# An antibody Fv against the regulatory protein ArsR

Starting design, heavy (HC) and light (LC) variable domains: VH: EVQLVQSGAEVKKPGASVKVSCKASGYTFNLHFMHWVRQAPGQGLEWIGGINPEYGNAKYRRKFQGRVTMTADTSTSTVYMELSSLRSEDTAVYYCTRLASSIFGGFLDYWGQGTLVTVSS VL: DVQVTQSPSSLSASVGDRVTITCRSSQSISYYYPGVDLSWYLHKPGKAPQLLIYGVSRRASGVPDRFSGSGSGTDFTLTISSLQPEDFATYYCLQDDIGTLTFGQGTKVEIK

Target, the regulatory protein ArsR: MEQVNAILALAALAQSTRLETFRLLVRHEPDGLPAGDIARALAVPHNTMSTHLNILARAGLVSSERRSRLIVYRADVSRLRDLTLFLVQDCCGGNADLCAPLVEALNPCRSSEKVAP

This is the structural model for those sequences.
């Protein structure tokens, strides 16, 4: 991931509603949610929610798909992975003690805390 | 330290309205949903609704739709719940409670002390 | 709307007993790995409710190890491995369905 794309993704997440929208959509993988359901879940005005979803989509953090009469949004988990790798890619430059706790903390597949795909 | 401090006990007649306040401190007020939950005597906990203080938008349990209004004042970090057309069945302790979220979902991590509302004929 | 049924509605147990409380949802919690939208609360008379377990199985800060949660799909359990005198309370599960919250009806635990 290039630095300009990382900055765009971080800027898109640097707002409370957009951050919570992204986290909500990650929790609803792989099905995603329609914009109306996201707005209802977060109690956000529908036109404001549409603006936030557009900002997230332009940053590559969400995608949309038409399903019948609804537009369903999903988090782009690969974009999240790429951003995370960009942020931490230099921390292993000779300091294993710095990286090991971070890698362990990022592992979602612990036996008791397993997260569905 | 997170604190939620509610207004005092109220006694009302049937048909009146009550407005309960909940003052929040120790965190960024706009970043957390505030929910209201009640317990009538001999009954369980019942969710009433919640408000997003950033936008002032609320959602209510269907049972209360049309009788409840939730508002937020960001300048005082205070949420309000107003319940109208009171009946004896609305006698309960009313709690405000903060929604927190994690990658494992949402949960109600801090609770107000409760406000007893008594509706008597 | 989601319905959440808790059982038993009450129980009596002795100090040291293992206690199991169940919570059943009318809809699967299928948007995430099962259990991420279910939490457990303790409520004593005259006190505010207290969070015990979130995300099905994660203990809140300061909650003793004798409390554990498990389950998936529609069926969830709270277990108290060795009941203590301070565990006399009513216990509630809570499900969050896209911002709509539903409590179980509660389980009163009485200690003899």
């Amino acid at each position: 991931m290039e630095q300009v794309n990382a900055i765009l993704a971080l800027a898109a997440l640097a707002q409370s509603t957009r951050l919570e929208t992204f986290r909500l959509l990650v929790r609803h993988e792989p099905d995603g949610l329609p914009a109306g359901d996201i707005a209802r879940a977060l109690a956000v005005p529908h036109n404001t929610m549409s603006t936030h979803l557009n900002i997230l989509a332009r940053a590559g953090l969400v995608s949309s798909e038409r399903r019948s009469r609804l537009i369903v949004y999903r988090a782009d988990v690969s974009r999240l992975r790429d951003l995370t790798l960009f942020l931490v890619q230099d921390c292993c430059g000779g300091n294993a003690d710095l990286c090991a706790p971070l890698v362990e903390a990022l592992n979602p597949c612990r036996s008791s805390e397993k997260v569905a795909p | 330290e997170v604190q939620l401090v509610q207004s005092g006990a109220e006694v009302k007649k049937p048909g009146a309205s009550v407005k309960v306040s909940c003052k929040a401190s120790g965190y960024t007020f706009n970043l957390h949903f505030m929910h209201w939950v009640r317990q009538a005597p001999g009954q369980g906990l019942e969710w009433i609704g919640g408000i997003n203080p950033e936008y002032g938008n609320a959602k209510y349990r269907r049972k209360f739709q049309g009788r409840v209004t939730m508002t937020a004042d960001t300048s005082t970090s205070t949420v309000y719940m107003e319940l109208s057309s009171l009946r004896s069945e609305d006698t309960a302790v009313y709690y405000c409670t903060r929604l927190a979220s994690s990658i494992f979902g949402g949960f109600l991590d801090y609770w107000g002390q409760g406000t007893l509302v008594t509706v008597s004929s | 709307d989601v319905q959440v049924t808790q059982s038993p509605s009450s129980l009596s147990a002795s100090v040291g007993d293992r206690v199991t409380i169940t919570c059943r949802s009318s809809q699967s919690i299928s948007y995430y790995y099962p259990g991420v939208d279910l939490s457990w609360y303790l409520h004593k008379p005259g006190k505010a409710p207290q969070l015990l377990i979130y995300g099905v199985s994660r203990r809140a800060s300061g909650v003793p190890d004798r409390f554990s949660g498990s389950g998936s799909g529609t069926d969830f359990t709270l277990t108290i491995s060795s009941l203590q005198p301070e565990d006399f309370a009513t216990y509630y599960c809570l499900q969050d369905d896209i911002g709509t919250l539903t409590f179980g009806q509660g389980t009163k635990v009485e200690i003899k």

The starting design met ArsR mainly through CDR-H2. HC Tyr55 lay against target Val44, Pro45 and Thr48 and hydrogen-bonded to Thr17 and His52, while HC Asn52 and HC Lys59 bonded to the backbone of Leu42 and Ala41, respectively. Elsewhere, HC Ser101 engaged Glu20 and Arg23, and LC Ile98 rested on His28 and Ala41.

All structures and binding changes were computed predictions, not laboratory measurements. Binder residues are marked HC or LC, and unmarked residues belong to the target; numbering is sequential along each chain rather than by an antibody scheme. Each trial made one edit to the baseline, the best design up to that point.

## 1. LC Tyr31Met

Relative to the baseline, LC Tyr31Met was predicted to disfavor complex formation. This CDR-L1 tyrosine had only grazed Glu29, yet the methionine variant could not be placed reliably on the target. So slight a contact did not explain the loss, and the tyrosine stayed.

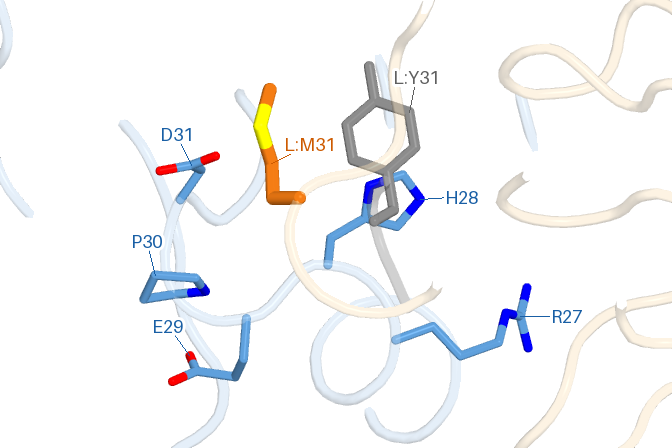
LC Tyr31Met near target Arg27 to Asp31, with the old side chain in gray, the new one in orange and target residues in blue. Each close-up shows one of several predicted models, with close polar atoms joined by dashes; the discussion ignores those that don't recur across predictions.

## 2. HC Ser102Asp

For the HC Ser102Asp variant, binding was expected to be weaker than the baseline's. The CDR-H3 serine had brushed Arg23 and Arg27, which might seem to invite a negative charge. The aspartate variant, however, had no dependable pose, leaving the cause unclear, and was dropped.

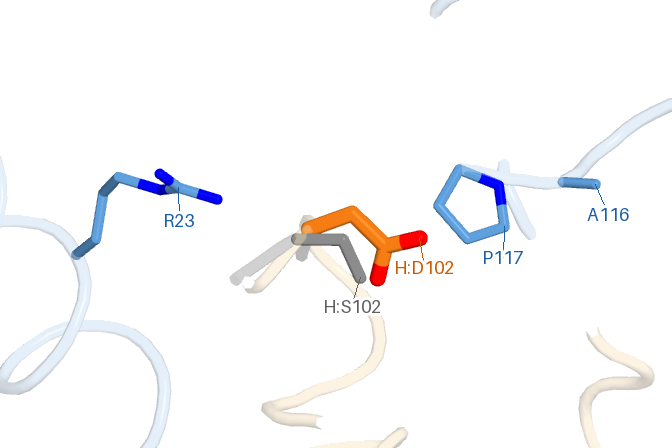
HC Ser102Asp with target Arg23, Ala116 and Pro117.

## 3. HC Ile103Phe

HC Ile103Phe merited a look because it improved predicted binding. Isoleucine at this CDR-H3 position had scarcely reached Arg23 and Arg27, whereas phenylalanine settled against Phe22, Arg23 and Val26. The broad ring probably covered more of the helix's nonpolar surface. The edit was carried forward.

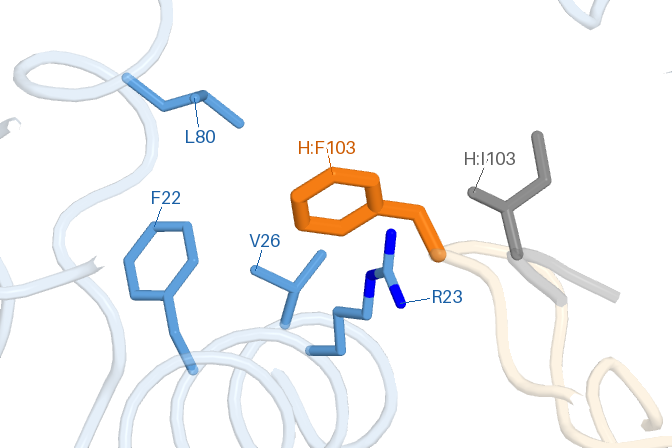
HC Ile103Phe with target Phe22, Arg23, Val26 and Leu80.

## 4. HC Gly106Tyr

With HC Gly106Tyr present, the binder's modelled hold loosened greatly. The CDR-H3 glycine had made no consistent target contact, and the tyrosine variant gave no trustworthy pose from which to read a cause. The baseline was unchanged.

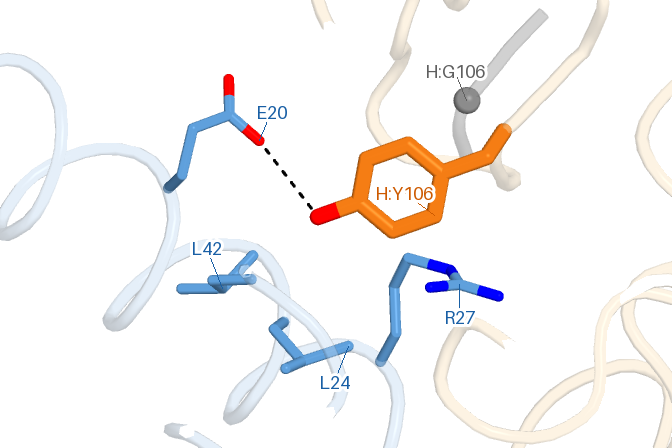
HC Gly106Tyr with target Glu20, Leu24, Arg27 and Leu42.

## 5. HC Phe33Ile

Introduced into the binder, HC Phe33Ile gave an improved computed affinity. The CDR-H1 phenylalanine had touched Leu42 and Ala43; isoleucine kept only Leu42, and HC Phe103 lost Phe22. In return, HC Asn57 gained a hydrogen bond to the Ala43 backbone, while HC Lys59 bonded to the Arg40 backbone and leaned on Ala43. The smaller side chain may have let CDR-H2 seat more closely. The edit joined the baseline.

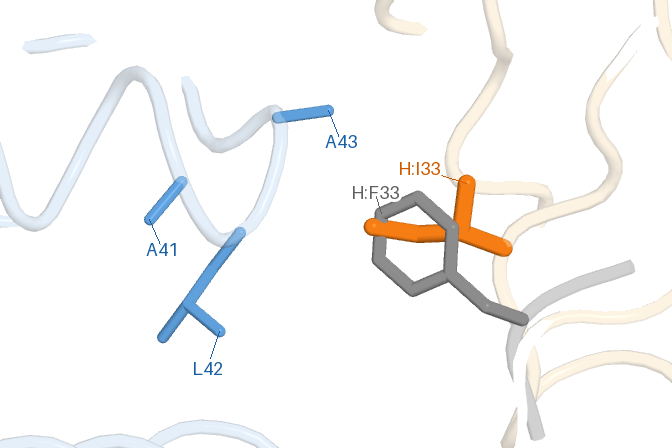
HC Phe33Ile with target Ala41, Leu42 and Ala43.

## 6. HC Asn57Asp

Compared with the baseline, HC Asn57Asp appeared to disfavor the modelled complex. Aspartate preserved this CDR-H2 residue's packing against Ala43 and Pro45 but lost its hydrogen bond to the Ala43 backbone, although HC Asn52 gained one there. An amide can donate to a backbone carbonyl and a carboxylate cannot, which plausibly explained the result. Asparagine was retained.

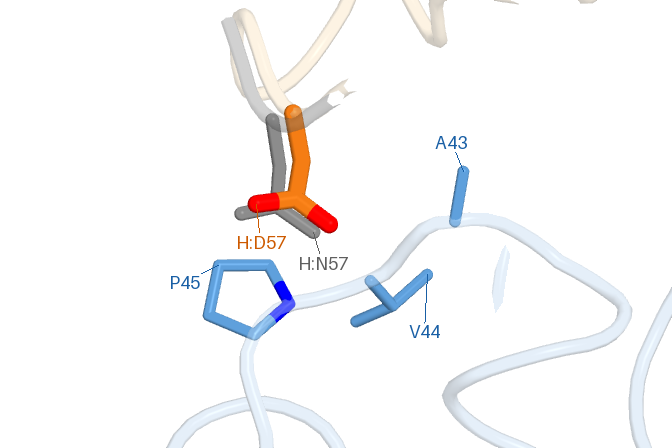
HC Asn57Asp with target Ala43, Val44 and Pro45.

## 7. HC Phe103Tyr

For HC Phe103Tyr, expected binding was on par with the baseline's. Phenylalanine had rested on Arg23, while tyrosine only skimmed Arg23 and Arg27. Hydrogen bonds from HC Ser101 to Glu20 and from the HC Ser102 backbone to Arg27 also disappeared, apparently at little cost. The hydroxyl offered no evident benefit, so phenylalanine remained.

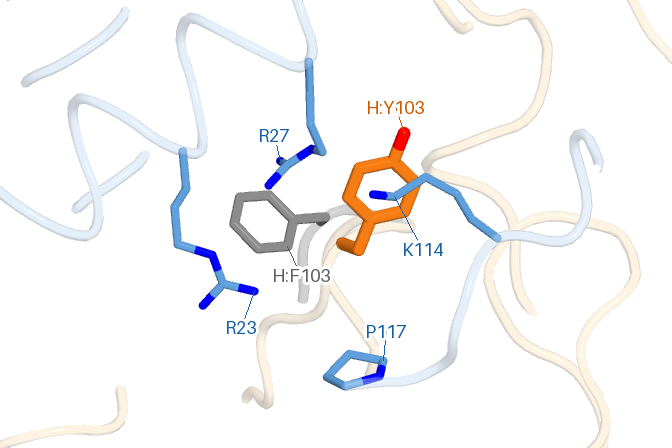
HC Phe103Tyr with target Arg23, Arg27, Lys114 and Pro117.

## 8. HC Tyr55His

HC Tyr55His deserved attention because it severely impaired predicted binding. Histidine still met Val44 and Pro45, but gave up the tyrosine's contact with Thr48 and its hydrogen bonds to Thr17 and His52. Although polar, the smaller ring was probably too short to reach those partners from CDR-H2. The edit was rejected.

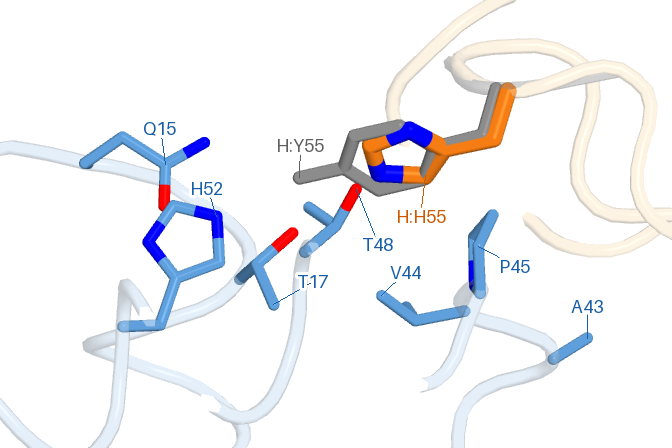
HC Tyr55His with target Thr17, Val44, Pro45, Thr48 and His52.

## 9. LC Pro34Lys

With LC Pro34Lys in place, the predicted hold on the target stayed about the same. Neither residue made a lasting target contact from this CDR-L1 position, which fitted the indifference to added charge. The pose shifted, and the HC Ser102 backbone lost its bond to Arg27. Proline was kept.

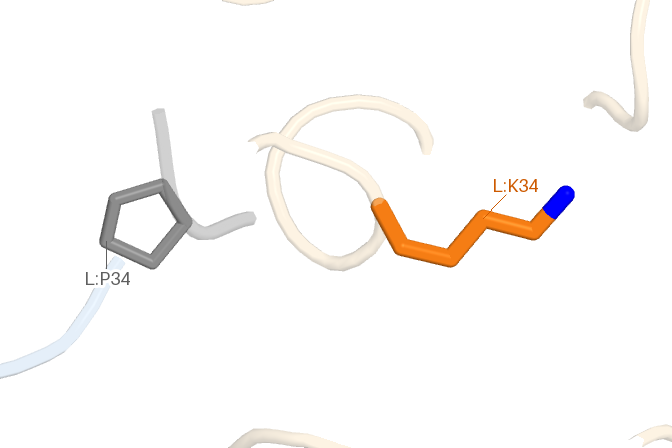
LC Pro34Lys, with the old binder laid onto the new pose and no target residue close enough to draw.

## 10. LC Tyr32Phe

Once introduced, LC Tyr32Phe left computed affinity roughly conserved. The CDR-L1 tyrosine had lain against Glu29 and Pro30; phenylalanine kept only Glu29 but added a backbone-to-backbone hydrogen bond with it. The hydroxyl seemed dispensable here, though the edit was not adopted.

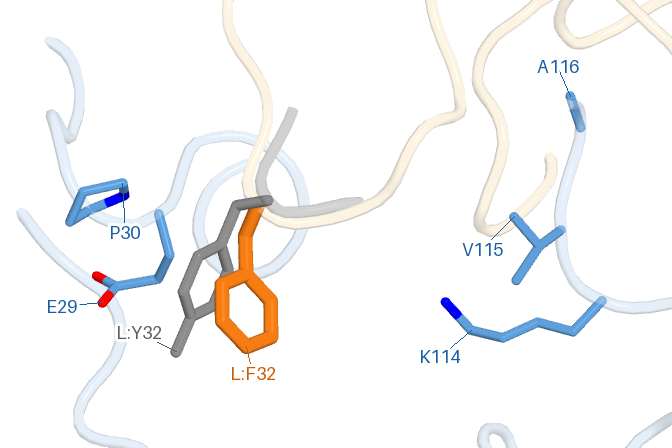
LC Tyr32Phe with target Glu29, Pro30 and Lys114 to Ala116.

## 11. LC Thr100Tyr

Relative to the baseline, LC Thr100Tyr seemed to leave predicted complex formation unaffected. The CDR-L3 threonine had hydrogen-bonded to Arg40, whereas tyrosine found no stable partner. LC Ile98 also lost its packing against Arg40, and HC Ser102 its backbone bond to Arg27. The contacts did not explain why these losses were tolerated. Threonine stayed.

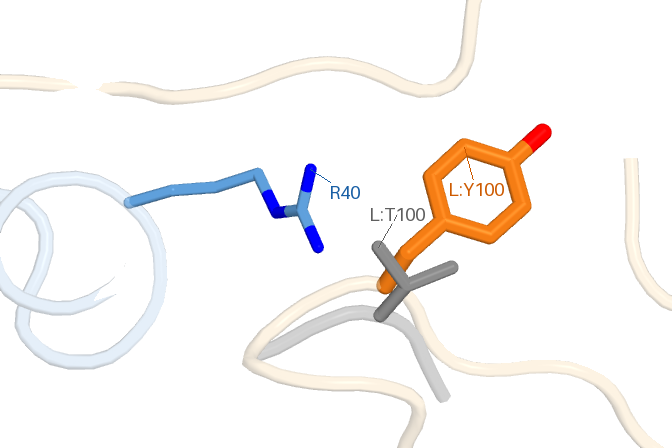
LC Thr100Tyr with target Arg40.

## 12. LC Tyr33Trp

The LC Tyr33Trp variant was expected to bind about as well as the baseline. Tyrosine had made glancing contact with Val26 and Arg27 from CDR-L1, and the larger indole lay against Arg27. Aromatic rings often pair well with arginine, but this pairing apparently added little and was not carried forward.

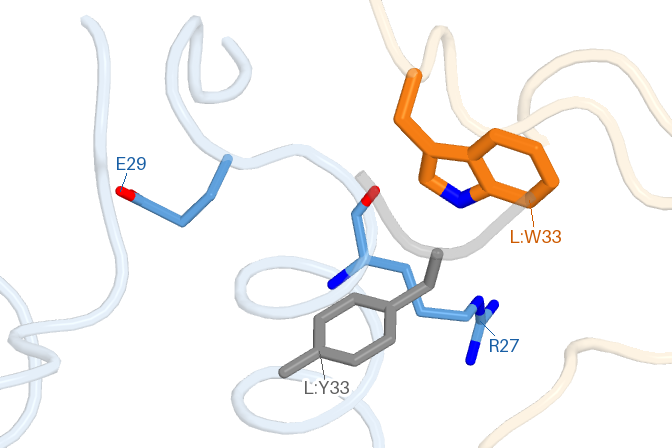
LC Tyr33Trp with target Arg27 and Glu29, the old binder laid onto the new pose.

## 13. HC Tyr55Phe

HC Tyr55Phe was worth examining because it sharply weakened modelled binding. Phenylalanine preserved the packing against Val44, Pro45 and Thr48 but could not hydrogen-bond to Thr17 or His52. HC Lys59 also lost Ala43, and new contacts from HC Asn52 to the Ala43 backbone and LC Ile98 to Ala41 did not compensate. Since the edit removed only the hydroxyl, that group's bonds were probably decisive. Tyrosine was retained.

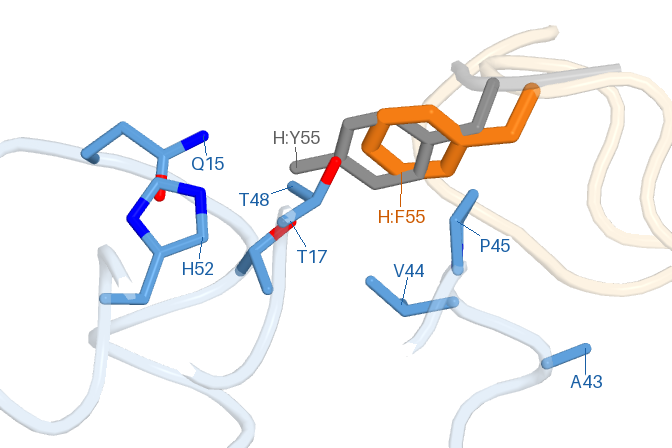
HC Tyr55Phe with target Thr17, Val44, Pro45, Thr48 and His52.

## 14. LC Ile98Tyr

When LC Ile98Tyr was present, the binder's hold was predicted to loosen. In the baseline, this CDR-L3 isoleucine nestled among His28, Leu33, Asp37 and Arg40, its backbone bonded to Arg40. Tyrosine kept Leu33 and Arg40 but traded His28 and Asp37 for Ala41. Its backbone bond moved to the Ala41 backbone, where HC Lys59 lost its own. The long ring may have fitted less well than a compact, branched side chain, and the edit was discarded.

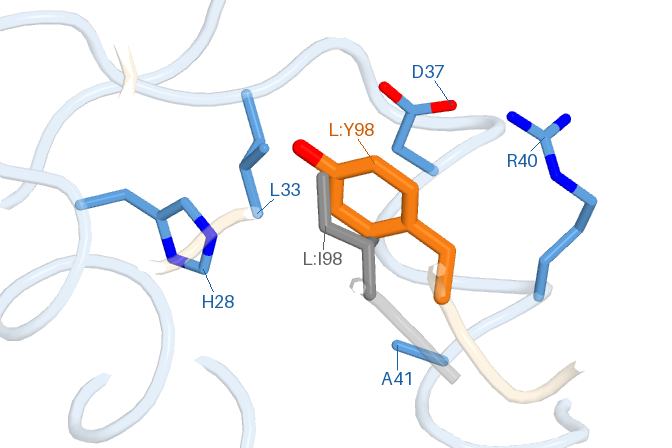
LC Ile98Tyr with target His28, Leu33, Asp37, Arg40 and Ala41.

## 15. HC Gly106Tyr

Introduced into the current baseline, HC Gly106Tyr improved predicted affinity. Where glycine had no persistent contact, tyrosine lay along Glu20, Leu24 and Arg27 and hydrogen-bonded to Glu20 and Arg27. A ring with a polar tip plausibly suited this leucine flanked by charges. The pose shifted, bringing LC Tyr32 onto Asp31 and LC Tyr33 onto His28, and the edit was kept.

The same edit had fared far worse in trial 4, on a baseline that differed only in having HC Phe33. The smaller isoleucine may have made room for the tyrosine or the altered pose, although the contacts did not establish this.

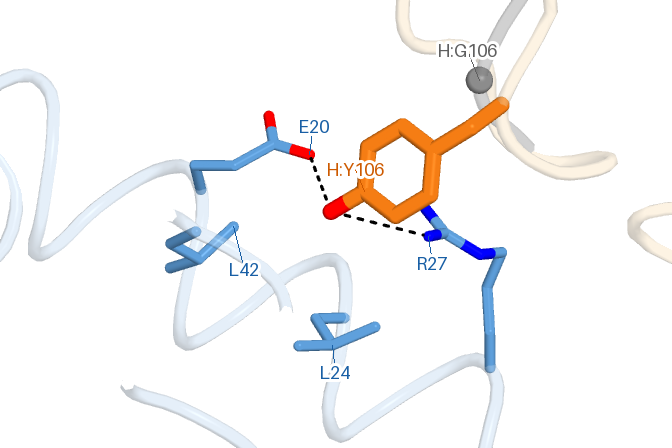
HC Gly106Tyr with target Glu20, Leu24, Arg27 and Leu42.

## 16. HC Tyr55Ser

Against the baseline, HC Tyr55Ser was computed to disfavor complex formation strongly. Serine bonded to the Ala43 backbone but reproduced none of the tyrosine's contacts. HC Asn57 lost its bond to Ala43 and LC Tyr32 left Asp31, while HC Glu54 gained a bond to Ser16. A hydroxyl was apparently insufficient without a ring to carry it to Thr17 and His52. The edit was not retained.

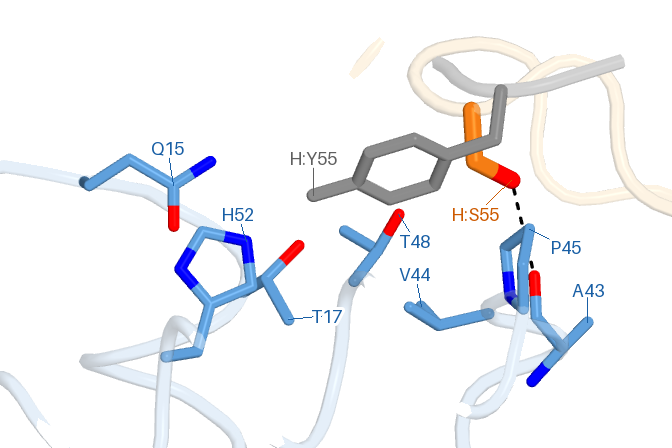
HC Tyr55Ser with target Thr17, Ala43, Val44, Pro45, Thr48 and His52.

## The final design and what ArsR favored

The best design combined HC Phe33Ile, HC Ile103Phe and HC Gly106Tyr. It had a confidently modelled interface and was predicted to bind far better than the start.

Final design: VH: EVQLVQSGAEVKKPGASVKVSCKASGYTFNLHIMHWVRQAPGQGLEWIGGINPEYGNAKYRRKFQGRVTMTADTSTSTVYMELSSLRSEDTAVYYCTRLASSFFGYFLDYWGQGTLVTVSS VL: DVQVTQSPSSLSASVGDRVTITCRSSQSISYYYPGVDLSWYLHKPGKAPQLLIYGVSRRASGVPDRFSGSGSGTDFTLTISSLQPEDFATYYCLQDDIGTLTFGQGTKVEIK

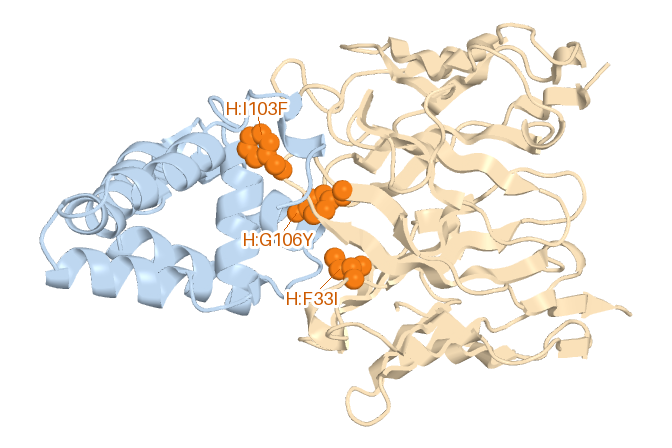
The final complex, with the target in pale blue, the binder in pale orange and side chains that differ from the start as orange spheres.

Above all, the predictions favored HC Tyr55, with its ring against Val44, Pro45 and Thr48 and its hydroxyl reaching Thr17 and His52. Around it they favored hydrogen-bond donors, HC Asn52, HC Asn57 and HC Lys59, facing the target backbone from Arg40 to Ala43. Compact, branched side chains at HC Ile33 and LC Ile98 outranked the aromatic alternatives.

In CDR-H3, facing the helix that bears Glu20 to Arg27, the predictions favored aromatic residues. HC Tyr106 helped, but only alongside HC Ile33. HC Phe103 helped when introduced and tyrosine served about equally, although that position was not among the final design's main contacts. Edits at LC positions 32, 33, 34 and 100 made little difference.

The predictions argued against shortening HC Tyr55 or removing its hydroxyl, against aspartate at HC positions 57 and 102, and against LC Met31, LC Tyr98 and the pairing of HC Tyr106 with HC Phe33.